Mutating a minibinder against an archaeal dephospho-CoA kinase

The target was the GTP-dependent dephospho-CoA kinase of an unclassified member of Candidatus Hadarchaeia, possibly just one domain of it.

Target sequence: MLELPEEVRPLLKRPLGQLFPNVAAAIERLRQLHPSRLIAVGDVVTADLLEAGLRPDVAVVDMKVMRLPVDEKTKRAVEAFEATVVRVKNQAGSITPELREALEAAKPPLKIVVEGEEDLATLPAVLSAPLGSAVVYGQPGEGLVLVEVTEPKRREFEMLLKQFKTSR

The site was largely helical and combined two stretches of the target, one near each end of its chain. The binder was a miniprotein of 85 residues.

Starting binder sequence: MEVFTLDYDENIPFEEVKKFMSQITGENFEDDYKEAKKVGVKAVYLLLTMLLYQAQEKDPRILDIDEKFNKKKNSFRLTVKMEPQ

The two are predicted to dock like this:
């Protein structure tokens, strides 16, 4: 199991890719990219992509019970997404072997349902994806981030993941 | 080929970091640097290395980025090789 070190934590406050205010702003870029694989990390961004007519190849979600009416719409959209379901455990501040293995073995369309927190899943998602893939995730209060999987981006994420502390 | 090197430790002023980074990327990183410096030299190393890889993604003239963190000395070296304009 990989655990987030304090030295990496402030770096994750930055968008790890191109920031868009919402999915509508990102749609043209996503369609122009024609990504080899589209990976969505987070329930809200997954629902937003689906409503915009973009189906991710892999969605990483926690599907937690939500109590607000807008959260219920998100929950229904994620539930209605037709895909193979794999359930993994991933506690806060970590990247578990289960999560990494599910991403590495992904056969789209796939919905990875995380028991715990999926926030760090963007790191292994980028590293598991073919070059030319796109990973999208939500940046709270700021919008949607699009990460294009390029050789420099892979090197960036490999460097970050190497800093994580290994535990059992 | 042009080669730029930064040798960084806790005593290096931001202006030297800014000078090095400006030879490679035009991005403003001062606020991010202040946050990373509060955490420590390793956080600065990770920030600057991340920014260099992000610059390489946009600029094919950036041919190589060599990064080495020295845990014993709490210092690092970044070396960037670029094609001249």

The binder's third helix supplied most of the starting interface. Its Lys42, Leu46, Leu47, Thr49 and Met50 covered a patch around target Glu7, Leu11, Met159 and Gln163. Farther along, Tyr53, Gln54, Gln56 and Glu57 met target Thr150, Pro152, Lys153, Arg155 and Glu156. From the second helix, binder Asp32 formed a salt bridge with target Arg14.

All structures and binding effects here were model predictions, and experiments might show something different. Each design was made from, and compared with, the best one so far, called the reference. Mutations always refer to the binder.

1. Leu46→Tyr placed an aromatic ring in the third helix, where leucine had rested against target Glu7, Met159 and Gln163. The predicted effect was strongly negative. The binder could no longer be placed reliably on the target, which suggested that tyrosine was too bulky or too polar for this spot.

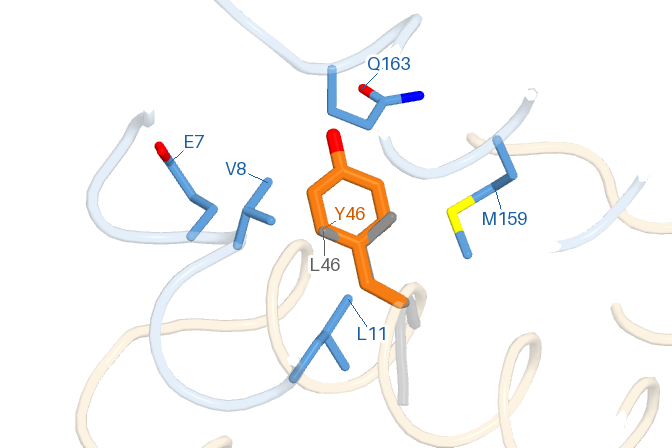
Leu46→Tyr, with the old side chain in gray, the new one in orange, and target residues including Glu7, Leu11, Met159 and Gln163 in blue. Dashes in these pictures mark polar contacts in a single prediction; the text counts only contacts that most of the models share.

2. Gln54→Ser/Glu57→His changed two polar residues of the same helix. Gln54 had hydrogen-bonded to target Glu156, while Glu57 had hydrogen-bonded to target Thr150, touched Pro152 and formed a salt bridge with Lys153. Together they had a large negative predicted effect, and no dependable binding arrangement emerged. Serine's shorter reach and the loss of glutamate's charge were both plausible causes.

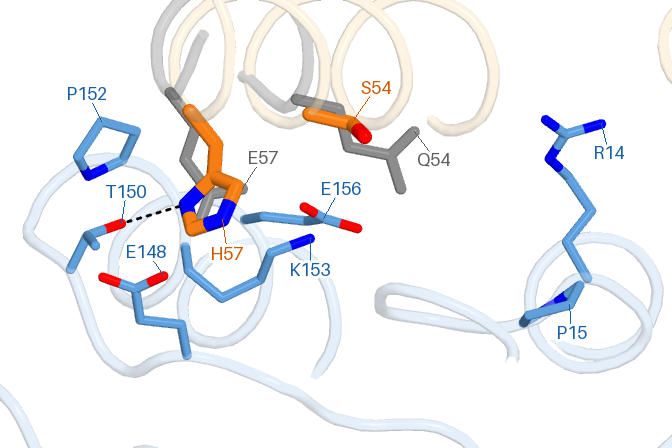
Gln54→Ser/Glu57→His, shown with target residues including Thr150, Pro152, Lys153 and Glu156.

3. In Leu47→Lys/Gln56→Leu, also in the third helix, the original leucine had contacted target Leu11, and the glutamine had touched target Pro152 and hydrogen-bonded to Arg155. The predicted effect was neutral, and the pair was not kept. Lys47 still reached Leu11 but lay near the like charge of target Arg14, and Leu56 retained only the Pro152 contact. Gains elsewhere may have offset these costs: binder Lys42 paired with target Glu7, binder Met50 reached target Leu160, and binder Ile65 made a backbone hydrogen bond with target Arg155.

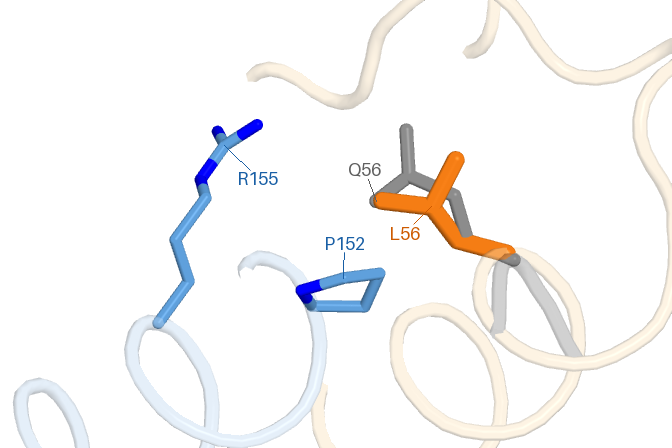
Gln56→Leu beside target Pro152 and Arg155.

4. Glu57→Leu on its own replaced the acid that had engaged target Thr150, Pro152 and Lys153. The predicted effect was negative, with the binder's position left uncertain. Leucine can form neither the hydrogen bond nor the salt bridge, so those polar links probably helped locate this end of the helix.

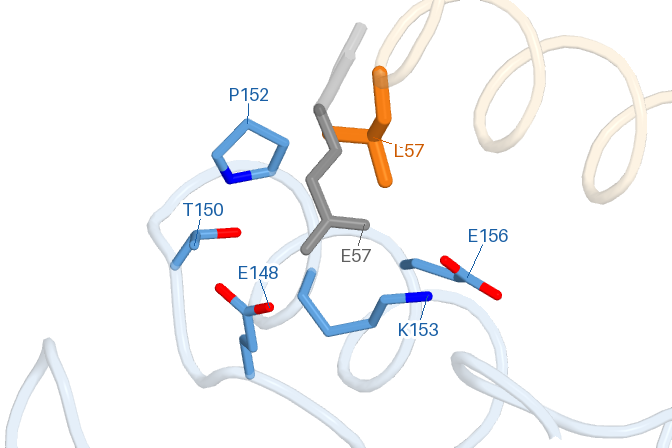
Glu57→Leu with target Glu148, Thr150, Pro152, Lys153 and Glu156.

5. Leu46→Arg exchanged the leucine next to target Glu7, Met159 and Gln163 for a long, basic side chain. The prediction was sharply negative and gave no trustworthy model of the complex. Although arginine might in principle have paired with Glu7, the position appeared to need a compact nonpolar group.

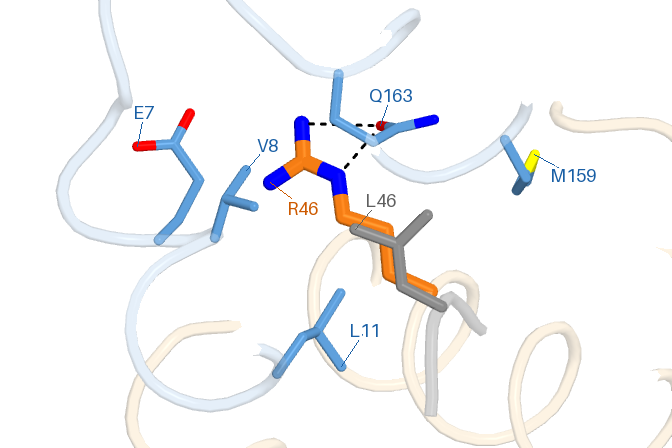
Leu46→Arg among target Glu7, Val8, Leu11, Met159 and Gln163.

6. Glu67→Tyr altered the binder's second strand, where glutamate had only grazed target Met159. A large positive effect was predicted, and this design became the reference. Tyr67 lay against Met159, while binder Leu46 lost its own contact with that residue. Aromatic rings pair well with methionine's polarizable, sulfur-containing side chain, so tyrosine likely covered it better than a carboxylate could.

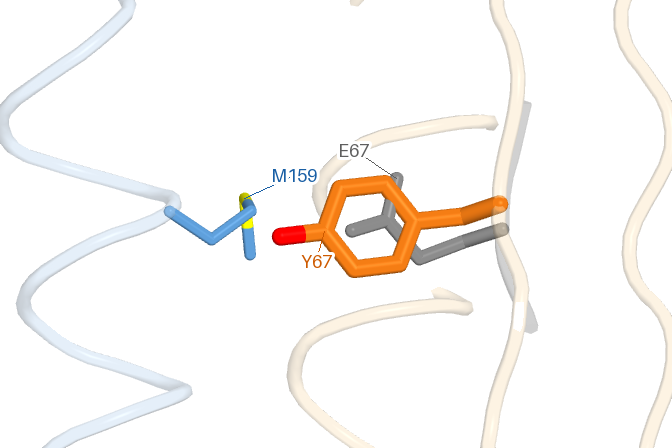
Glu67→Tyr next to target Met159.

7. Ile12→Thr changed a loop residue that had no lasting contact with the target. Predicted binding was essentially unchanged, so the reference stood. Threonine made no steady contact either, consistent with a position outside the interface.

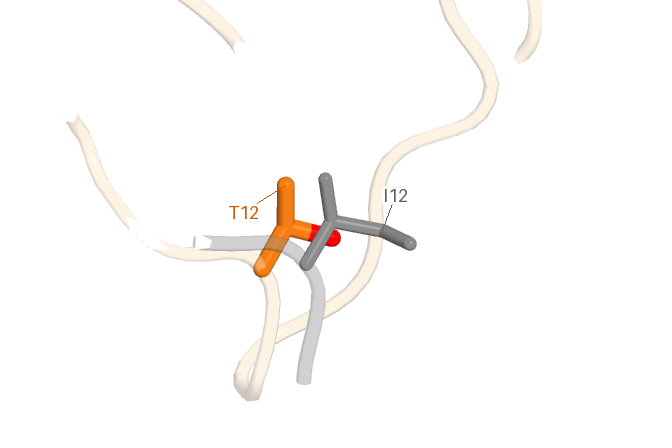
Ile12→Thr, with no target residue near enough to draw.

8. Leu6→Phe/Leu51→Gln combined a first-strand position lacking steady target contact with a third-helix position that brushed target Arg14. The predicted effect was positive, and both mutations were carried forward. Phe6 stayed off the interface and Gln51 still only skimmed Arg14, but binder Met50 now reached target Leu160 and binder Glu57 settled against target Lys153. A small adjustment of the helix may have been responsible, though neither mutation could be credited alone.

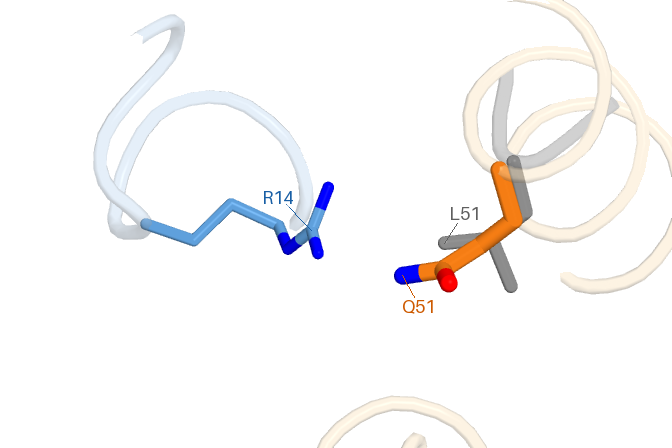
Leu51→Gln near target Arg14.

9. Ala43→Lys lengthened a small third-helix residue that sat against target Glu7. Its predicted effect was heavily negative, and the binder found no reliable placement. Despite the opposite charge on Glu7, there was probably too little room for lysine.

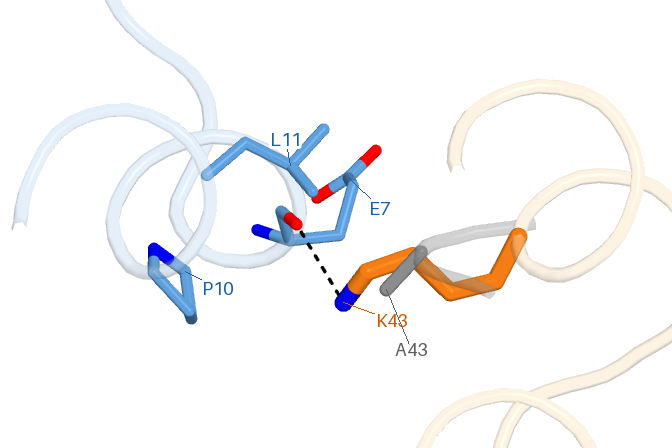
Ala43→Lys with target Glu7, Pro10 and Leu11.

10. Glu35→Gly/Glu57→Gly removed two acidic side chains. Glu35, in the second helix, had no stable target partner, whereas Glu57 had engaged target Thr150, Pro152 and Lys153. The result was a strongly negative prediction without a well-defined complex. Losing the Glu57 links fitted design 4, and the flexible glycines may also have weakened both helices.

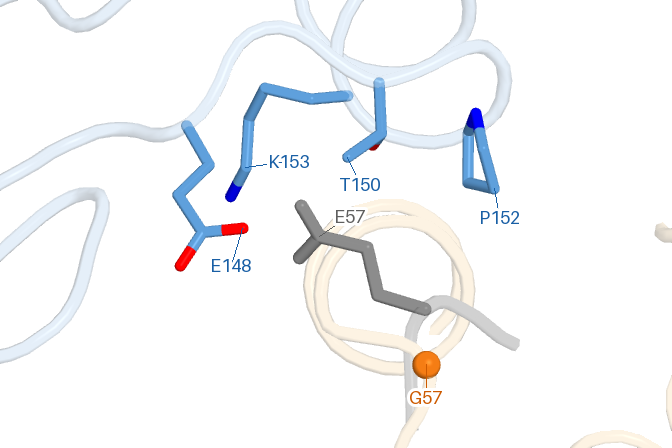
Glu57→Gly, laid onto the earlier design's pose, with target Glu148, Thr150, Pro152 and Lys153.

11. Tyr53→Lys replaced the third-helix ring that lay across target Pro152, Arg155 and Glu156. The predicted effect was negative by a wide margin. Lys53 touched target Met159 instead, and binder Val39, Leu47 and Gln56 lost their respective contacts with target Glu7, Leu11 and Pro152. New contacts, including a salt bridge from binder Glu35 to target Lys13, did not compensate. The tyrosine seemed to help seat the whole helix.

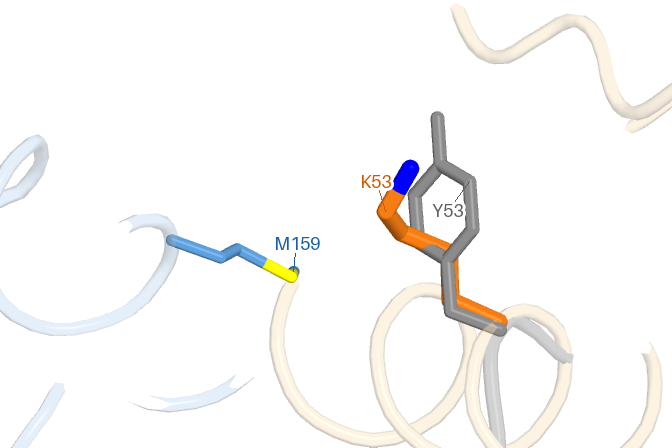
Tyr53→Lys with target Met159, the old binder laid onto the new pose.

12. Lys71→Glu reversed the charge of a loop residue with no persistent target contact. The predicted effect was negligible, and the mutation was left behind. Glutamate also found no partner, so charge here seemed to matter little.

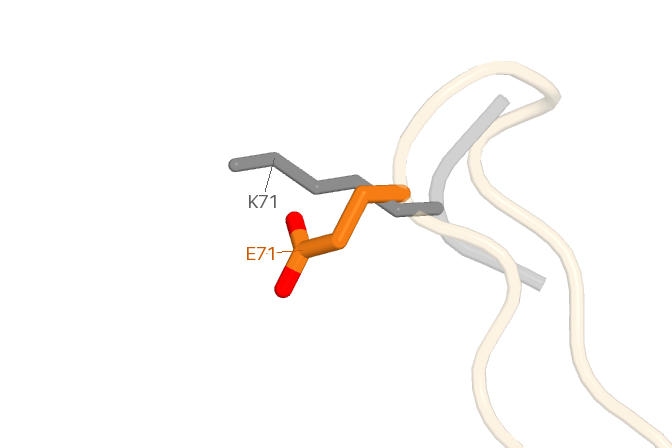
Lys71→Glu, with no target residue within drawing distance.

13. Ala43→Ser added a hydroxyl to the alanine beside target Glu7. The prediction came out positive, making this the new reference. Ser43 kept the contact and hydrogen-bonded to the backbone of Glu7, while binder Val39 gained a contact with target Pro10. Unlike lysine, serine was apparently small enough to fit while supplying a useful polar group.

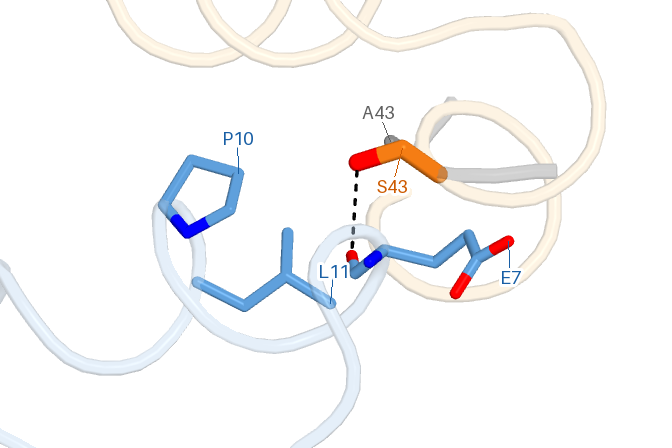
Ala43→Ser beside target Glu7, Pro10 and Leu11.

14. Gln51→Trp put a large ring system where glutamine had lightly touched target Arg14. A strongly negative effect was predicted. Trp51 made no steady target contact, and the binder shifted: its Lys42 lost the hydrogen bond to target Gln163, its Met50 left target Leu160, and its Tyr53 left target Pro152. Bulk at the rim of the interface may have disturbed how the helix sat.

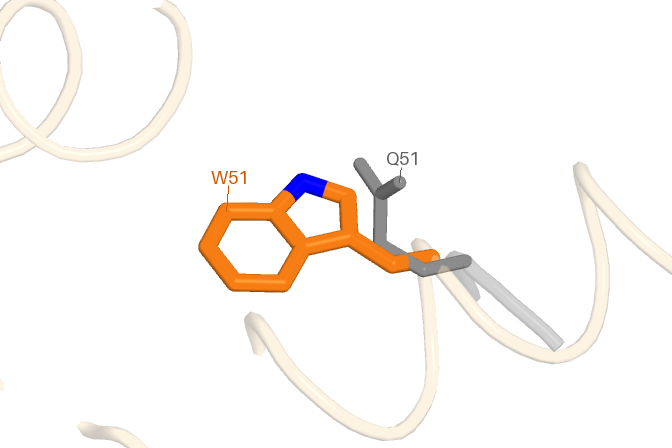
Gln51→Trp, the old binder laid onto the new pose, with no target residue close enough to show.

15. Leu46→Lys introduced a charge where leucine by then contacted target Glu7, Leu11, Met159 and Gln163. The predicted effect was severely negative, and no credible placement remained. As with tyrosine and arginine, a longer side chain with a polar tip probably suited this partly hydrophobic patch poorly.

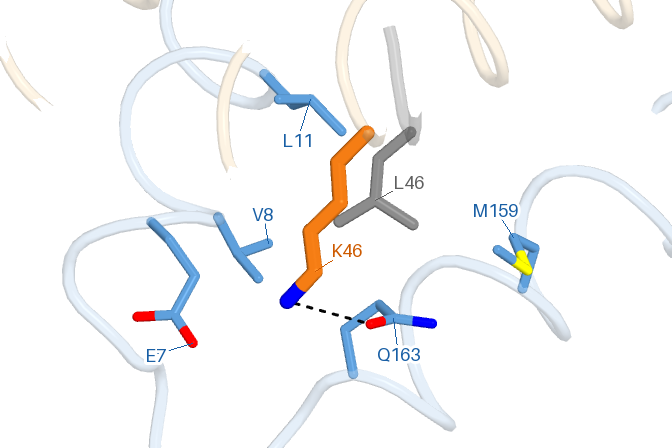
Leu46→Lys among target Glu7, Val8, Leu11, Met159 and Gln163.

16. Tyr53→Phe/Tyr67→Ile changed the tyrosine on target Pro152, Arg155 and Glu156 along with the one on target Met159. For the pair, the predicted effect was large and negative. Phe53 kept Glu156 but traded Pro152 and Arg155 for Met159, Ile67 made no steady contact, and binder Val39 picked up target Glu6. Losing the ring at 67 was a likely cost given design 6, but the missing hydroxyl at 53 could also have contributed.

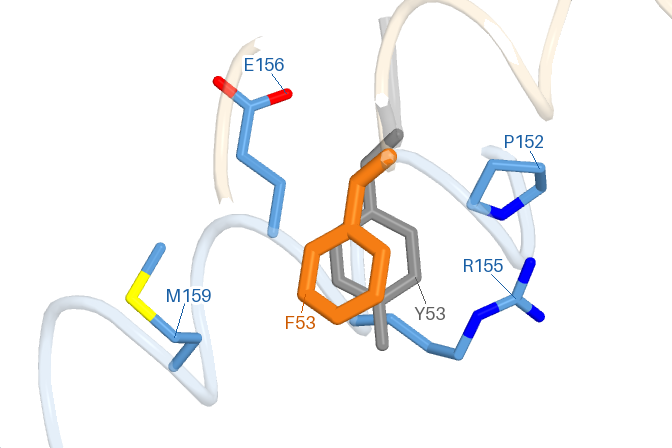
Tyr53→Phe with target Pro152, Arg155, Glu156 and Met159.

17. Ser43→Asp substituted an acid for the serine that touched target Glu7 and hydrogen-bonded to its backbone. The predicted effect was strongly negative. Asp43 made only glancing contact with target Glu7 and Leu11, binder Lys42 and Leu46 came away from Glu7, and binder Val39 lost target Pro10. A charged aspartate cannot donate serine's hydrogen bond, and it probably repelled Glu7 as well.

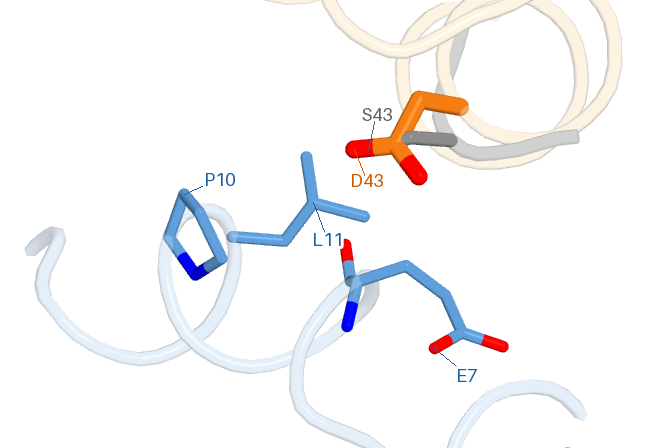
Ser43→Asp near target Glu7, Pro10 and Leu11.

The best overall was design 13, carrying Leu6→Phe/Ala43→Ser/Leu51→Gln/Glu67→Tyr. Its predicted binding was far better than that of the starting binder, and its interface was modelled with confidence.

Final binder sequence: MEVFTFDYDENIPFEEVKKFMSQITGENFEDDYKEAKKVGVKSVYLLLTMQLYQAQEKDPRILDIDYKFNKKKNSFRLTVKMEPQ

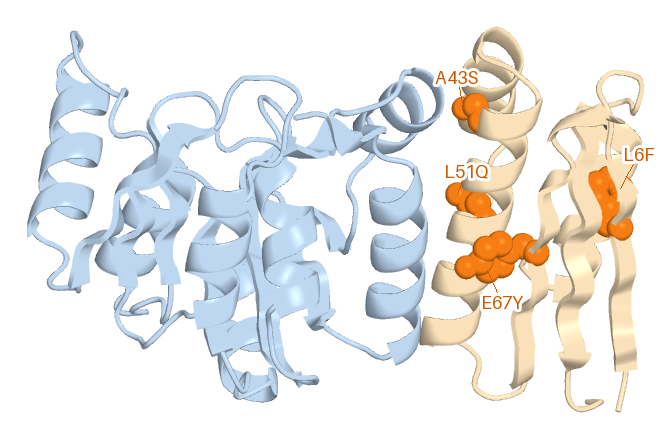
The final complex, with the target in pale blue, the binder in pale orange and the side chains that differ from the start as orange spheres.

Taken together, the predictions favored a binder helix with a nonpolar center and polar anchors at either end. Binder Leu46, Leu47, Thr49 and Met50 covered the surface around target Leu11, Met159 and Leu160, and tyrosine at strand position 67 added an aromatic partner for Met159. At one end, position 43 did best with a small hydrogen-bond donor for the backbone of target Glu7. At the other, the models preferred tyrosine at 53 across target Pro152, Arg155 and Glu156, and glutamate at 57 for target Thr150 and Lys153. Binder Asp32, Lys42 and Gln54 supplied further polar links, though none was tested alone.

The predictions disfavored basic or aromatic replacements for binder Leu46, a long or acidic residue at 43, lysine at 53, tryptophan at 51 and every design that gave up Glu57. The loop mutations at 12 and 71 made little predicted difference.